# Designing a nanobody against a winged helix protein

An arginine on a loop of the target, a winged helix DNA-binding protein from Actinomycetes, is the centerpiece of this site. The starting nanobody meets it with an acidic side chain, aromatic rings and backbone hydrogen bonds.

Target sequence: MASAEGGERPVDPAFSDVVHSPVRLQVCAALAAGDRVLFAELLQALGVTDSHLSKNVRVLADAGLVELHKVAPPAGGGVRPVTALSLTSEGADAYQGHAAWLQSITHAPEKGNHP

Starting nanobody: DVQLVESGGGLVQPGGSLRLSCAASGRIPSDYEMGWFRQAPGKEREFIGAIYLGDGKTYYALSEKGRFTISRDNSKNTLYLQMNSLRPEDTAVYYCAAFDQLSLDYDDADYWGQGTLVTVSS

Computed backbone of the complex, before any changes:
């Protein structure tokens, strides 16, 4: 057990309207697991339409939860800079709080368990 | 709604220069790209270069080899294409387009101009 001792829980449950969407939740989860993820990689991984992903990414970016970065294209990808995404610190906090909130509403109270 | 209107085309001799303008009549989001394309008769449309409106950085198709320069008016409603050392093979209709930075294929742009004809001939 890592000694995070004297530590409270890292994140209190906090509902987030912006994260509360099937696509936006999945985008946040993918970004939490990686450093920067290309938009094309997210599109491939999530299996949604280009336009649907684009709209939801913009909602996250407009809320300050995700940053968009123009980066060099992958080798053999031509001359156009491509877009990579990352969570902001605010985005990571919102995602973790929302995940904790989901657990709290789908789970019996820890202290009130009935065996 | 956004409309793009190109101007500045015409007849020019080989070795000459020409500056094309693309005026936008509506608001283009600051996270869009704007670019120039051309299409010679009987050929596919060819990408020339573009500018990202968010940071003002430009990029060009490798085939242009530095003869063309893209710039933007301070008002940010007009895009320019400066063409130098023109050759007969540059004869084409030149198009301005605006497209979402998240779009994977800029040939599927949201907005296209009607085009302006450039003819390079003696």
């Amino acid at each position: 057990m890592a000694s995070a001792e004297g530590g409270e829980r890292p994140v209190d449950p906090a509902f987030s309207d912006v994260v509360h969407s099937p696509v936006r939740l999945q985008v946040c989860a993918a970004l939490a697991a990686g450093d920067r993820v290309l938009f094309a990689e997210l599109l491939q991984a999530l299996g949604v339409t280009d336009s649907h992903l684009s709209k939801n990414v913009r909602v996250l970016a407009d809320a300050g939860l995700v940053e968009l970065h123009k980066v060099a294209p992958p080798a053999g990808g031509g001359v156009r800079p491509v877009t990579a995404l990352s969570l902001t610190s605010e985005g990571a906090d919102a995602y973790q709080g929302h995940a904790a909130w989901l657990q709290s509403i789908t789970h019996a109270p820890e202290k009130g368990n009935h065996p | 709604d956004v409309q793009l209107v190109e101007s500045g085309g015409g007849l020019v001799q080989p070795g000459g220069s020409l500056r094309l303008s693309c005026a936008a009549s509506g608001r283009i989001p600051s996270d869009y790209e704007m670019g120039w394309f051309r299409q010679a008769p009987g050929k596919e449309r060819e990408f020339i270069g573009a500018i990202y409106l968010g940071d003002g950085k430009t990029y060009y198709a490798l085939s242009e080899k530095g003869r063309f320069t893209i710039s933007r008016d301070n008002s940010k409603n007009t895009l320019y294409l400066q063409m130098n050392s023109l050759r007969p093979e540059d004869t084409a209709v030149y198009y301005c387009a605006a497209f979402d930075q998240l779009s994977l294929d800029y040939d599927d742009a949201d907005y296209w101009g009607q085009g302006t004809l450039v003819t390079v001939s003696s």

All structures and binding outcomes here come from computation, and none has been measured. Residues are numbered sequentially along each chain, without an antibody numbering scheme. Each substitution is made in the binder's best design so far and judged against it.

## Around the target's arginine loop

Trial 1. Phe99, in the binder's CDR3 loop, rests against target Arg80. What does Phe99→Leu do?

Prediction: Predicted binding is essentially unchanged, and Phe99 stays. Leucine only grazes Arg80, and binder Asp100 loses its backbone hydrogen bond to that residue. These contacts appear dispensable in this design.

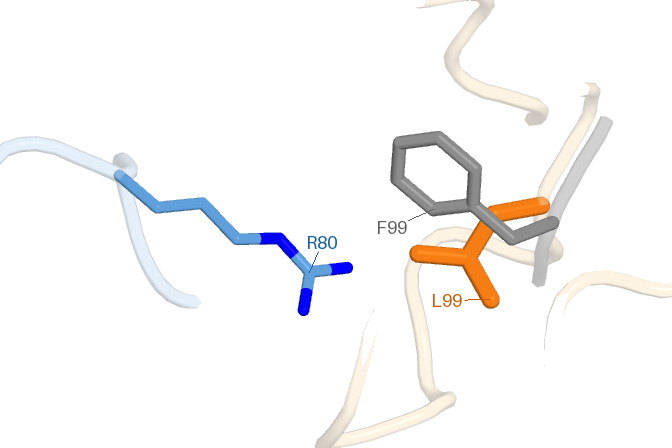
Phe99→Leu beside target Arg80, with the old side chain gray, the new one orange and the target blue. The close-ups each come from a single predicted structure, whose polar contacts are dashed; only those that persist from model to model count as bonds in the text.

Trial 2. Glu33 in CDR1 forms salt bridges with target Lys70 and Arg80. How does Glu33→Asp fare?

Prediction: Predicted affinity is much lower. The salt bridges survive, while binder Gln101 gains contact with target Leu68 and loses its backbone hydrogen bond to Arg80. Reaching the same partners with a shorter acid may strain the surrounding interface.

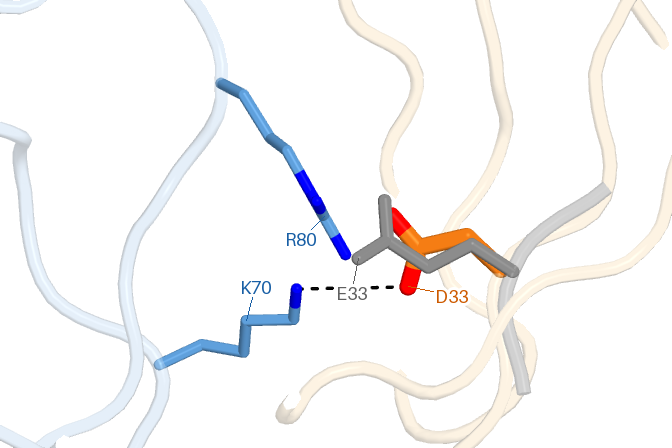
Glu33→Asp with target Lys70 and Arg80.

## The middle of CDR3

Trial 3. Asp100 makes a salt bridge with target Arg58 and a backbone hydrogen bond to Arg80. What follows from Asp100→Trp?

Prediction: Predicted binding is sharply reduced, and the binder cannot be placed reliably. Losing the charge pair and adding a bulky ring could both contribute.

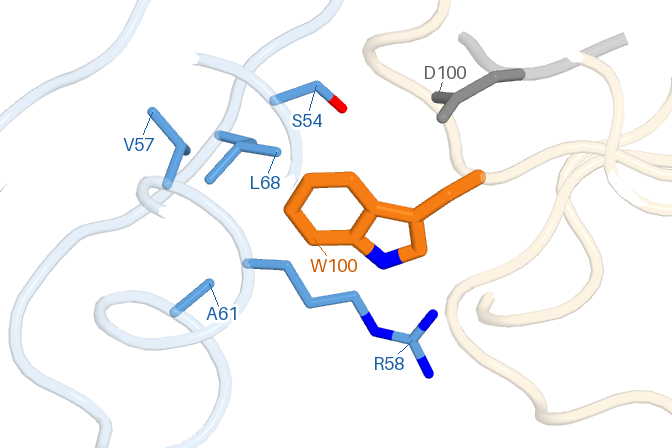
Asp100→Trp with target Ser54, Val57, Arg58, Ala61 and Leu68.

Trial 4. Leu102 nestles among target Phe39, Ser54, Val57, Arg58 and Thr83. What is the effect of Leu102→His?

Prediction: Predicted affinity is far lower, with no dependable model of the complex. A flat, polar ring probably suits this partly hydrophobic patch less well than leucine's branched hydrocarbon.

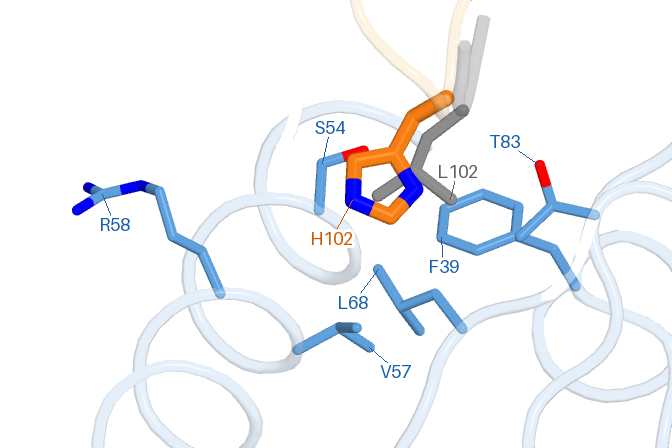
Leu102→His among target Phe39, Ser54, Val57, Arg58, Leu68 and Thr83.

Trial 5. Ser103 has a backbone hydrogen bond to target Arg80. What happens with Ser103→Leu?

Prediction: Predicted binding is improved, and Leu103 is carried forward. Its backbone bond persists, and binder Gln101 gains packing against target Leu68, although Arg80 loses its contact with binder Phe99 and its backbone bond with Asp100. Leucine adds no contact of its own, so it may act by changing how the loop sits.

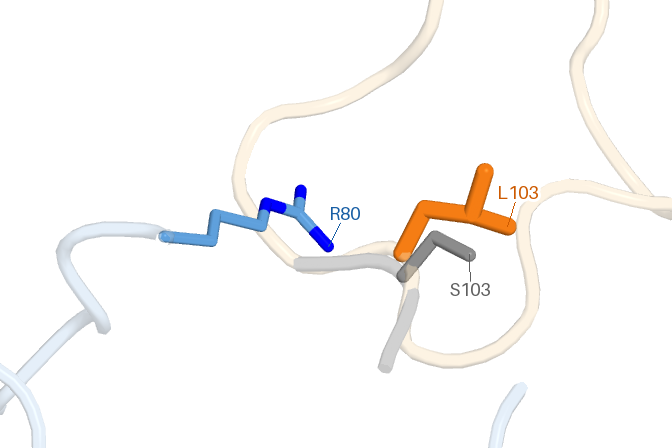
Ser103→Leu near target Arg80.

Trial 6. Gln101 now touches target Leu68, with backbone hydrogen bonds to Arg80 and Thr83 and a side-chain bond to Thr83. How does Gln101→Val compare?

Prediction: Predicted affinity is lower. Valine keeps the backbone bonds and leans on target Lys70 instead of Leu68, while binder Phe99 and Asp100 regain their Arg80 contacts. The likely cost is the side-chain hydrogen bond, which valine cannot make.

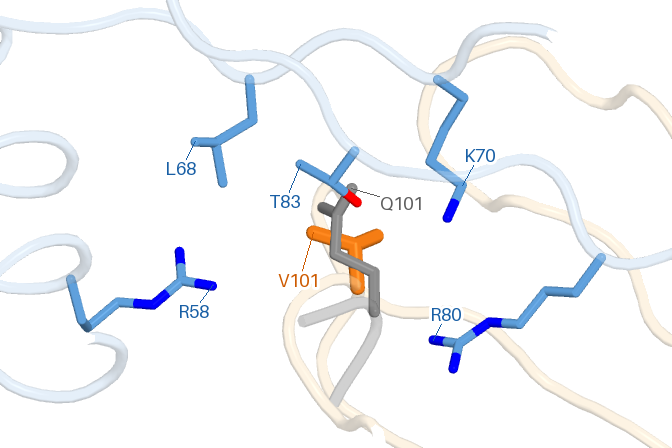
Gln101→Val with target Leu68, Lys70, Arg80 and Thr83.

Trial 7. Starting from the same glutamine, with its bond to target Thr83, what does Gln101→Tyr do?

Prediction: It greatly reduces predicted binding and leaves the binder's placement uncertain. Tyrosine can form hydrogen bonds, but its rigid ring probably cannot fit where the slender glutamine does.

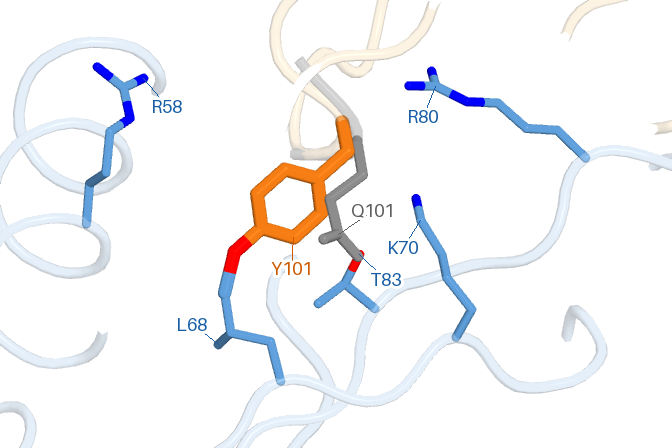
Gln101→Tyr with target Leu68, Lys70, Arg80 and Thr83.

## The side chains surrounding target Arg80

Trial 8. Glu33 pairs with the positive charges of target Lys70 and Arg80. What comes of Glu33→Tyr?

Prediction: Predicted affinity is much lower, and no trustworthy arrangement emerges. A neutral ring cannot form the salt bridges and may also crowd the site.

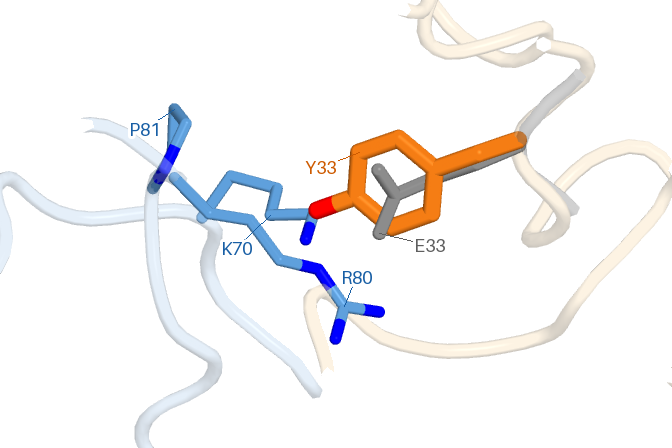
Glu33→Tyr laid onto the earlier design's pose, with target Lys70, Arg80 and Pro81.

Trial 9. Tyr106 in CDR3 lies against target Arg80. What is expected of Tyr106→Glu?

Prediction: Predicted binding is reduced. Glutamate keeps the packing and adds a salt bridge to Arg80, and binder Gln101 picks up target Lys70, so the contacts do not explain the loss. Perhaps stripping water from another acid costs more than the charge pair returns.

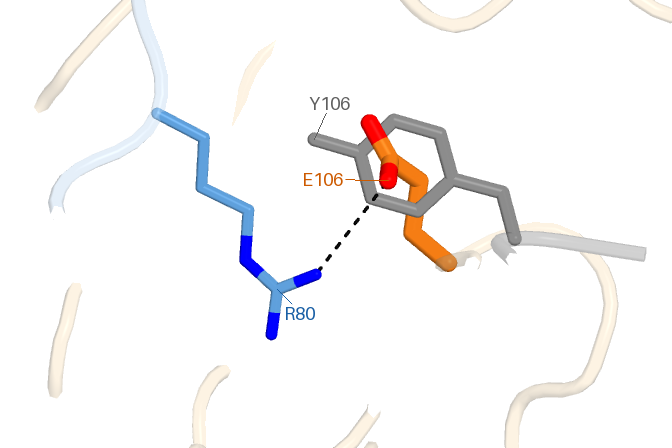
Tyr106→Glu beside target Arg80.

Trial 10. With that tyrosine again against target Arg80, how does Tyr106→Trp fare?

Prediction: Predicted affinity is about the same, so the substitution is not kept. Tryptophan also contacts Arg80, and binder Gln101 gains contact with target Lys70. The larger ring seems to offer no advantage.

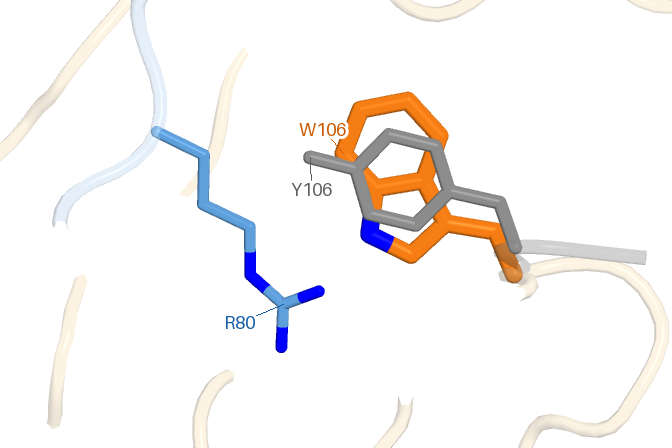
Tyr106→Trp beside target Arg80.

Trial 11. Tyr59 in CDR2 covers target Val79, Arg80 and Pro81 and hydrogen-bonds to Arg80. What does Tyr59→Pro change?

Prediction: The variant has lower predicted affinity. Proline makes no lasting target contact, though binder Tyr60 now meets Arg80 and Pro81, and binder Gln101 meets Lys70. These gains apparently cannot replace the original ring and its hydrogen bond.

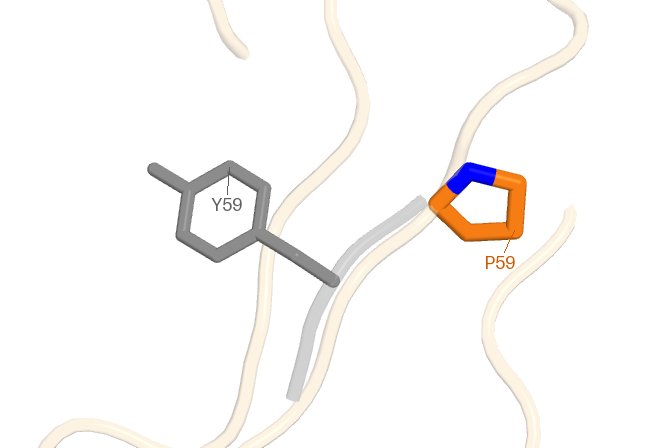
Tyr59→Pro, with the old binder laid onto the new pose.

Trial 12. Tyr106 still rests on target Arg80. What results from Tyr106→Val?

Prediction: Predicted affinity is higher, and Val106 joins Leu103 in the best design so far. Valine touches Arg80 too, so the contacts leave the gain unexplained. A compact, nonpolar side chain may fit more comfortably here than a ring or an acid.

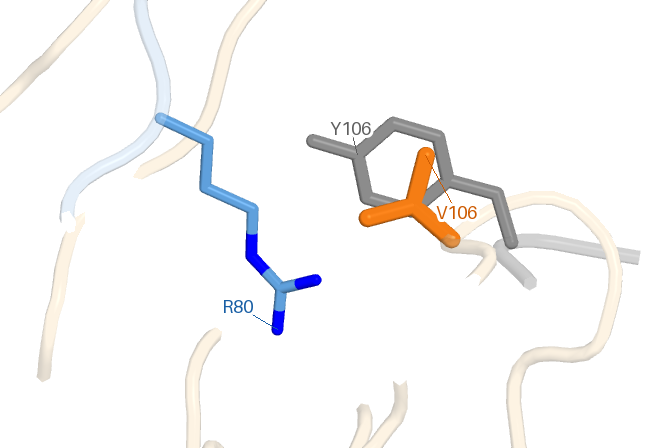
Tyr106→Val beside target Arg80.

Trial 13. Glu33 continues to bridge target Lys70 and Arg80. What about Glu33→Ser?

Prediction: Predicted binding is strongly reduced, and the complex has no reliable geometry. Serine is short and uncharged. Together with the aspartate and tyrosine results, this suggests that the position needs both glutamate's charge and its reach.

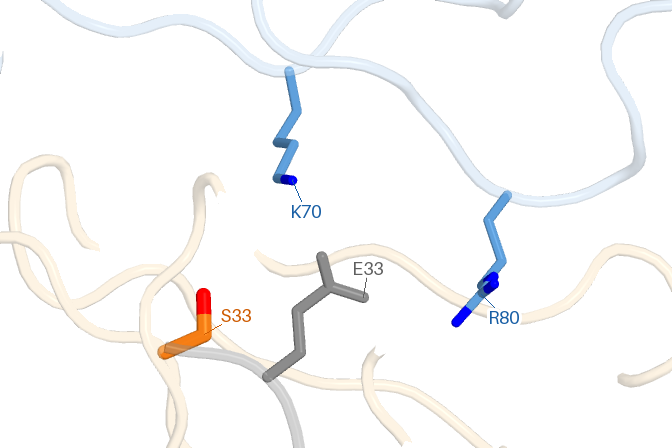
Glu33→Ser with target Lys70 and Arg80.

Trial 14. Tyr59 spans target Val79, Arg80 and Pro81, with a hydrogen bond to the arginine. How does Tyr59→Trp compare?

Prediction: Its predicted affinity is far lower. Tryptophan still lies against Arg80 and Pro81 but loses Val79 and the hydrogen bond, and binder Val106 parts from Arg80. Tyrosine's shape and hydroxyl probably matter more than simply being aromatic.

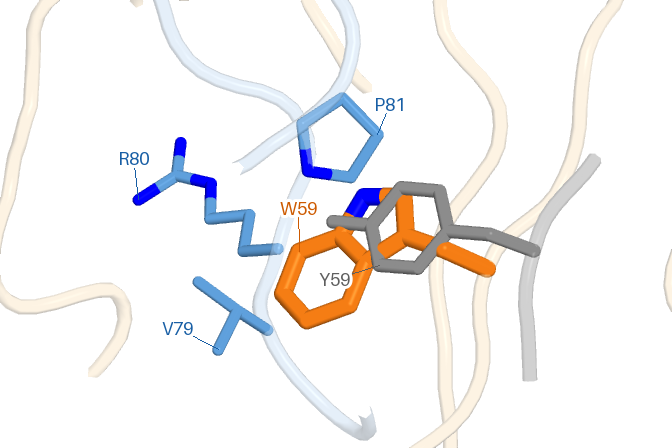
Tyr59→Trp with target Val79, Arg80 and Pro81.

Trial 15. Phe99 contacts target Arg80 in the best design so far. What does Phe99→Leu do alongside Leu103 and Val106?

Prediction: This time predicted binding is greatly reduced. Leucine again hardly reaches Arg80, so its contacts do not account for the difference from trial 1. The altered CDR3 may depend more on the ring, a reminder that a substitution's effect can change with its neighbors.

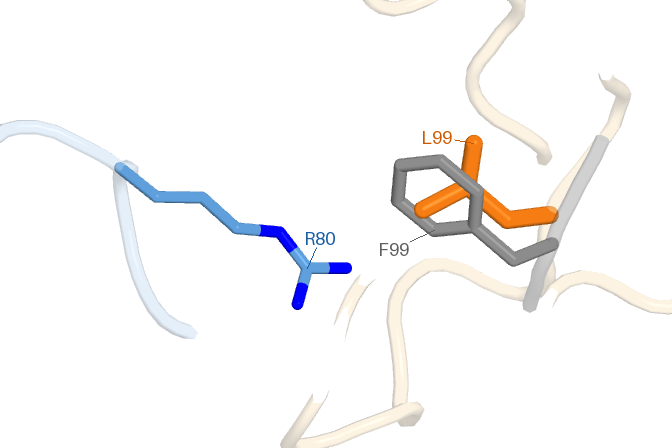
Phe99→Leu next to target Arg80.

## Where CDR3 meets the target's helices

Trial 16. Leu104, initially against target Ala40, now touches target Phe39. What follows from Leu104→Trp?

Prediction: Predicted affinity is much lower, and the binder finds no convincing position. Tryptophan may be too large for the space beside the helix.

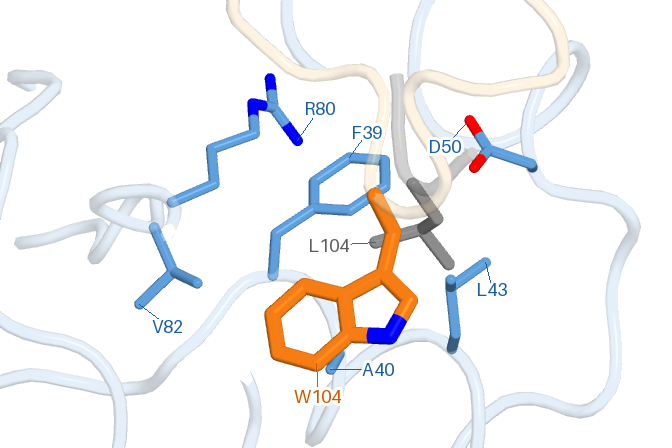
Leu104→Trp with target Phe39, Ala40, Leu43, Asp50, Arg80 and Val82.

Trial 17. Given the same leucine against target Phe39, what happens with Leu104→Phe?

Prediction: Predicted binding is again sharply reduced, with the docking uncertain. The results for both rings suggest that this spot prefers a smaller, aliphatic side chain.

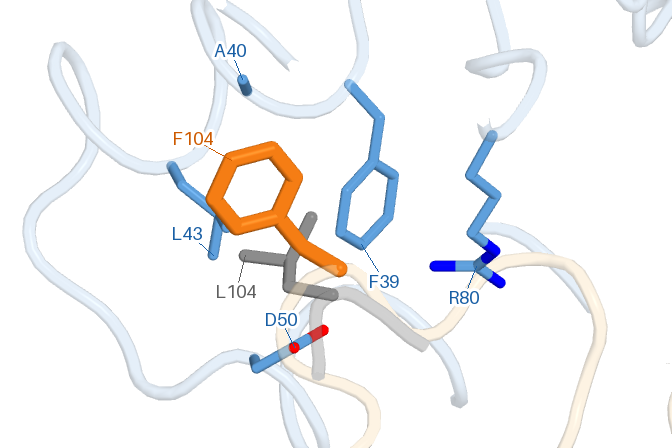
Leu104→Phe with target Phe39, Ala40, Leu43, Asp50 and Arg80.

Trial 18. Asp100 retains its salt bridge with target Arg58. What is the effect of Asp100→Tyr?

Prediction: Predicted affinity is far lower. Tyrosine lies against Arg58, but that arginine loses its salt bridges to both position 100 and binder Asp31, which now sits near the like charge of target Asp62. Binder Gln101 loses its hydrogen bonds to target Thr83, while binder Leu104 gains contact with target Asp50. As the tryptophan result also suggests, a small acid here probably helps hold CDR3 in place.

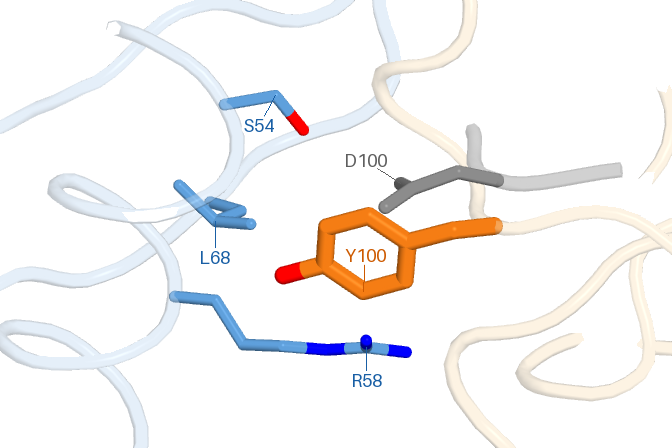
Asp100→Tyr with target Ser54, Arg58 and Leu68.

## The whole interface

The best design overall carries Ser103→Leu + Tyr106→Val. Its predicted affinity is higher than the starting nanobody's, and its interface is modelled with moderate confidence.

Final nanobody: DVQLVESGGGLVQPGGSLRLSCAASGRIPSDYEMGWFRQAPGKEREFIGAIYLGDGKTYYALSEKGRFTISRDNSKNTLYLQMNSLRPEDTAVYYCAAFDQLLLDVDDADYWGQGTLVTVSS

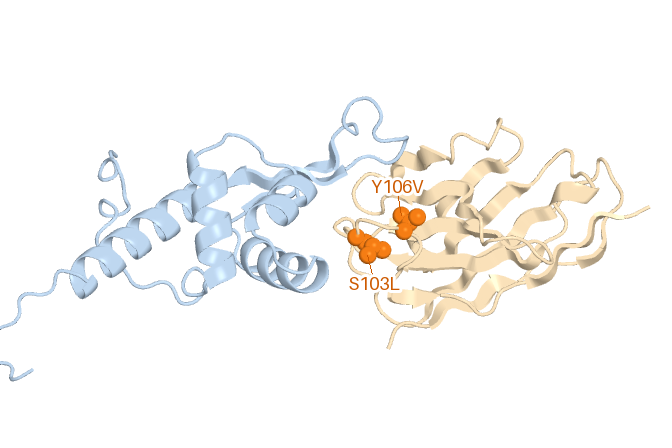
The final complex, with the target pale blue, the binder pale orange, and Leu103 and Val106 as orange spheres.

The predictions favor a binder that meets this target's positive charges with well-placed acids: Glu33 for target Lys70 and Arg80, and Asp100 for target Arg58, supported by the untested binder Asp31. Around target Arg80, they favor Tyr59, Phe99 and a compact valine at 106. Along CDR3, they prefer Gln101 for its hydrogen bond to target Thr83, leucines at 102 and 104 against the surface around target Phe39, and Leu103, whose benefit may be indirect.

They argue against shortening or neutralizing binder Glu33, putting aromatic rings at 100, 101, 102 or 104, and replacing Tyr59 with proline or tryptophan. They also disfavor glutamate at 106, even though it adds a salt bridge.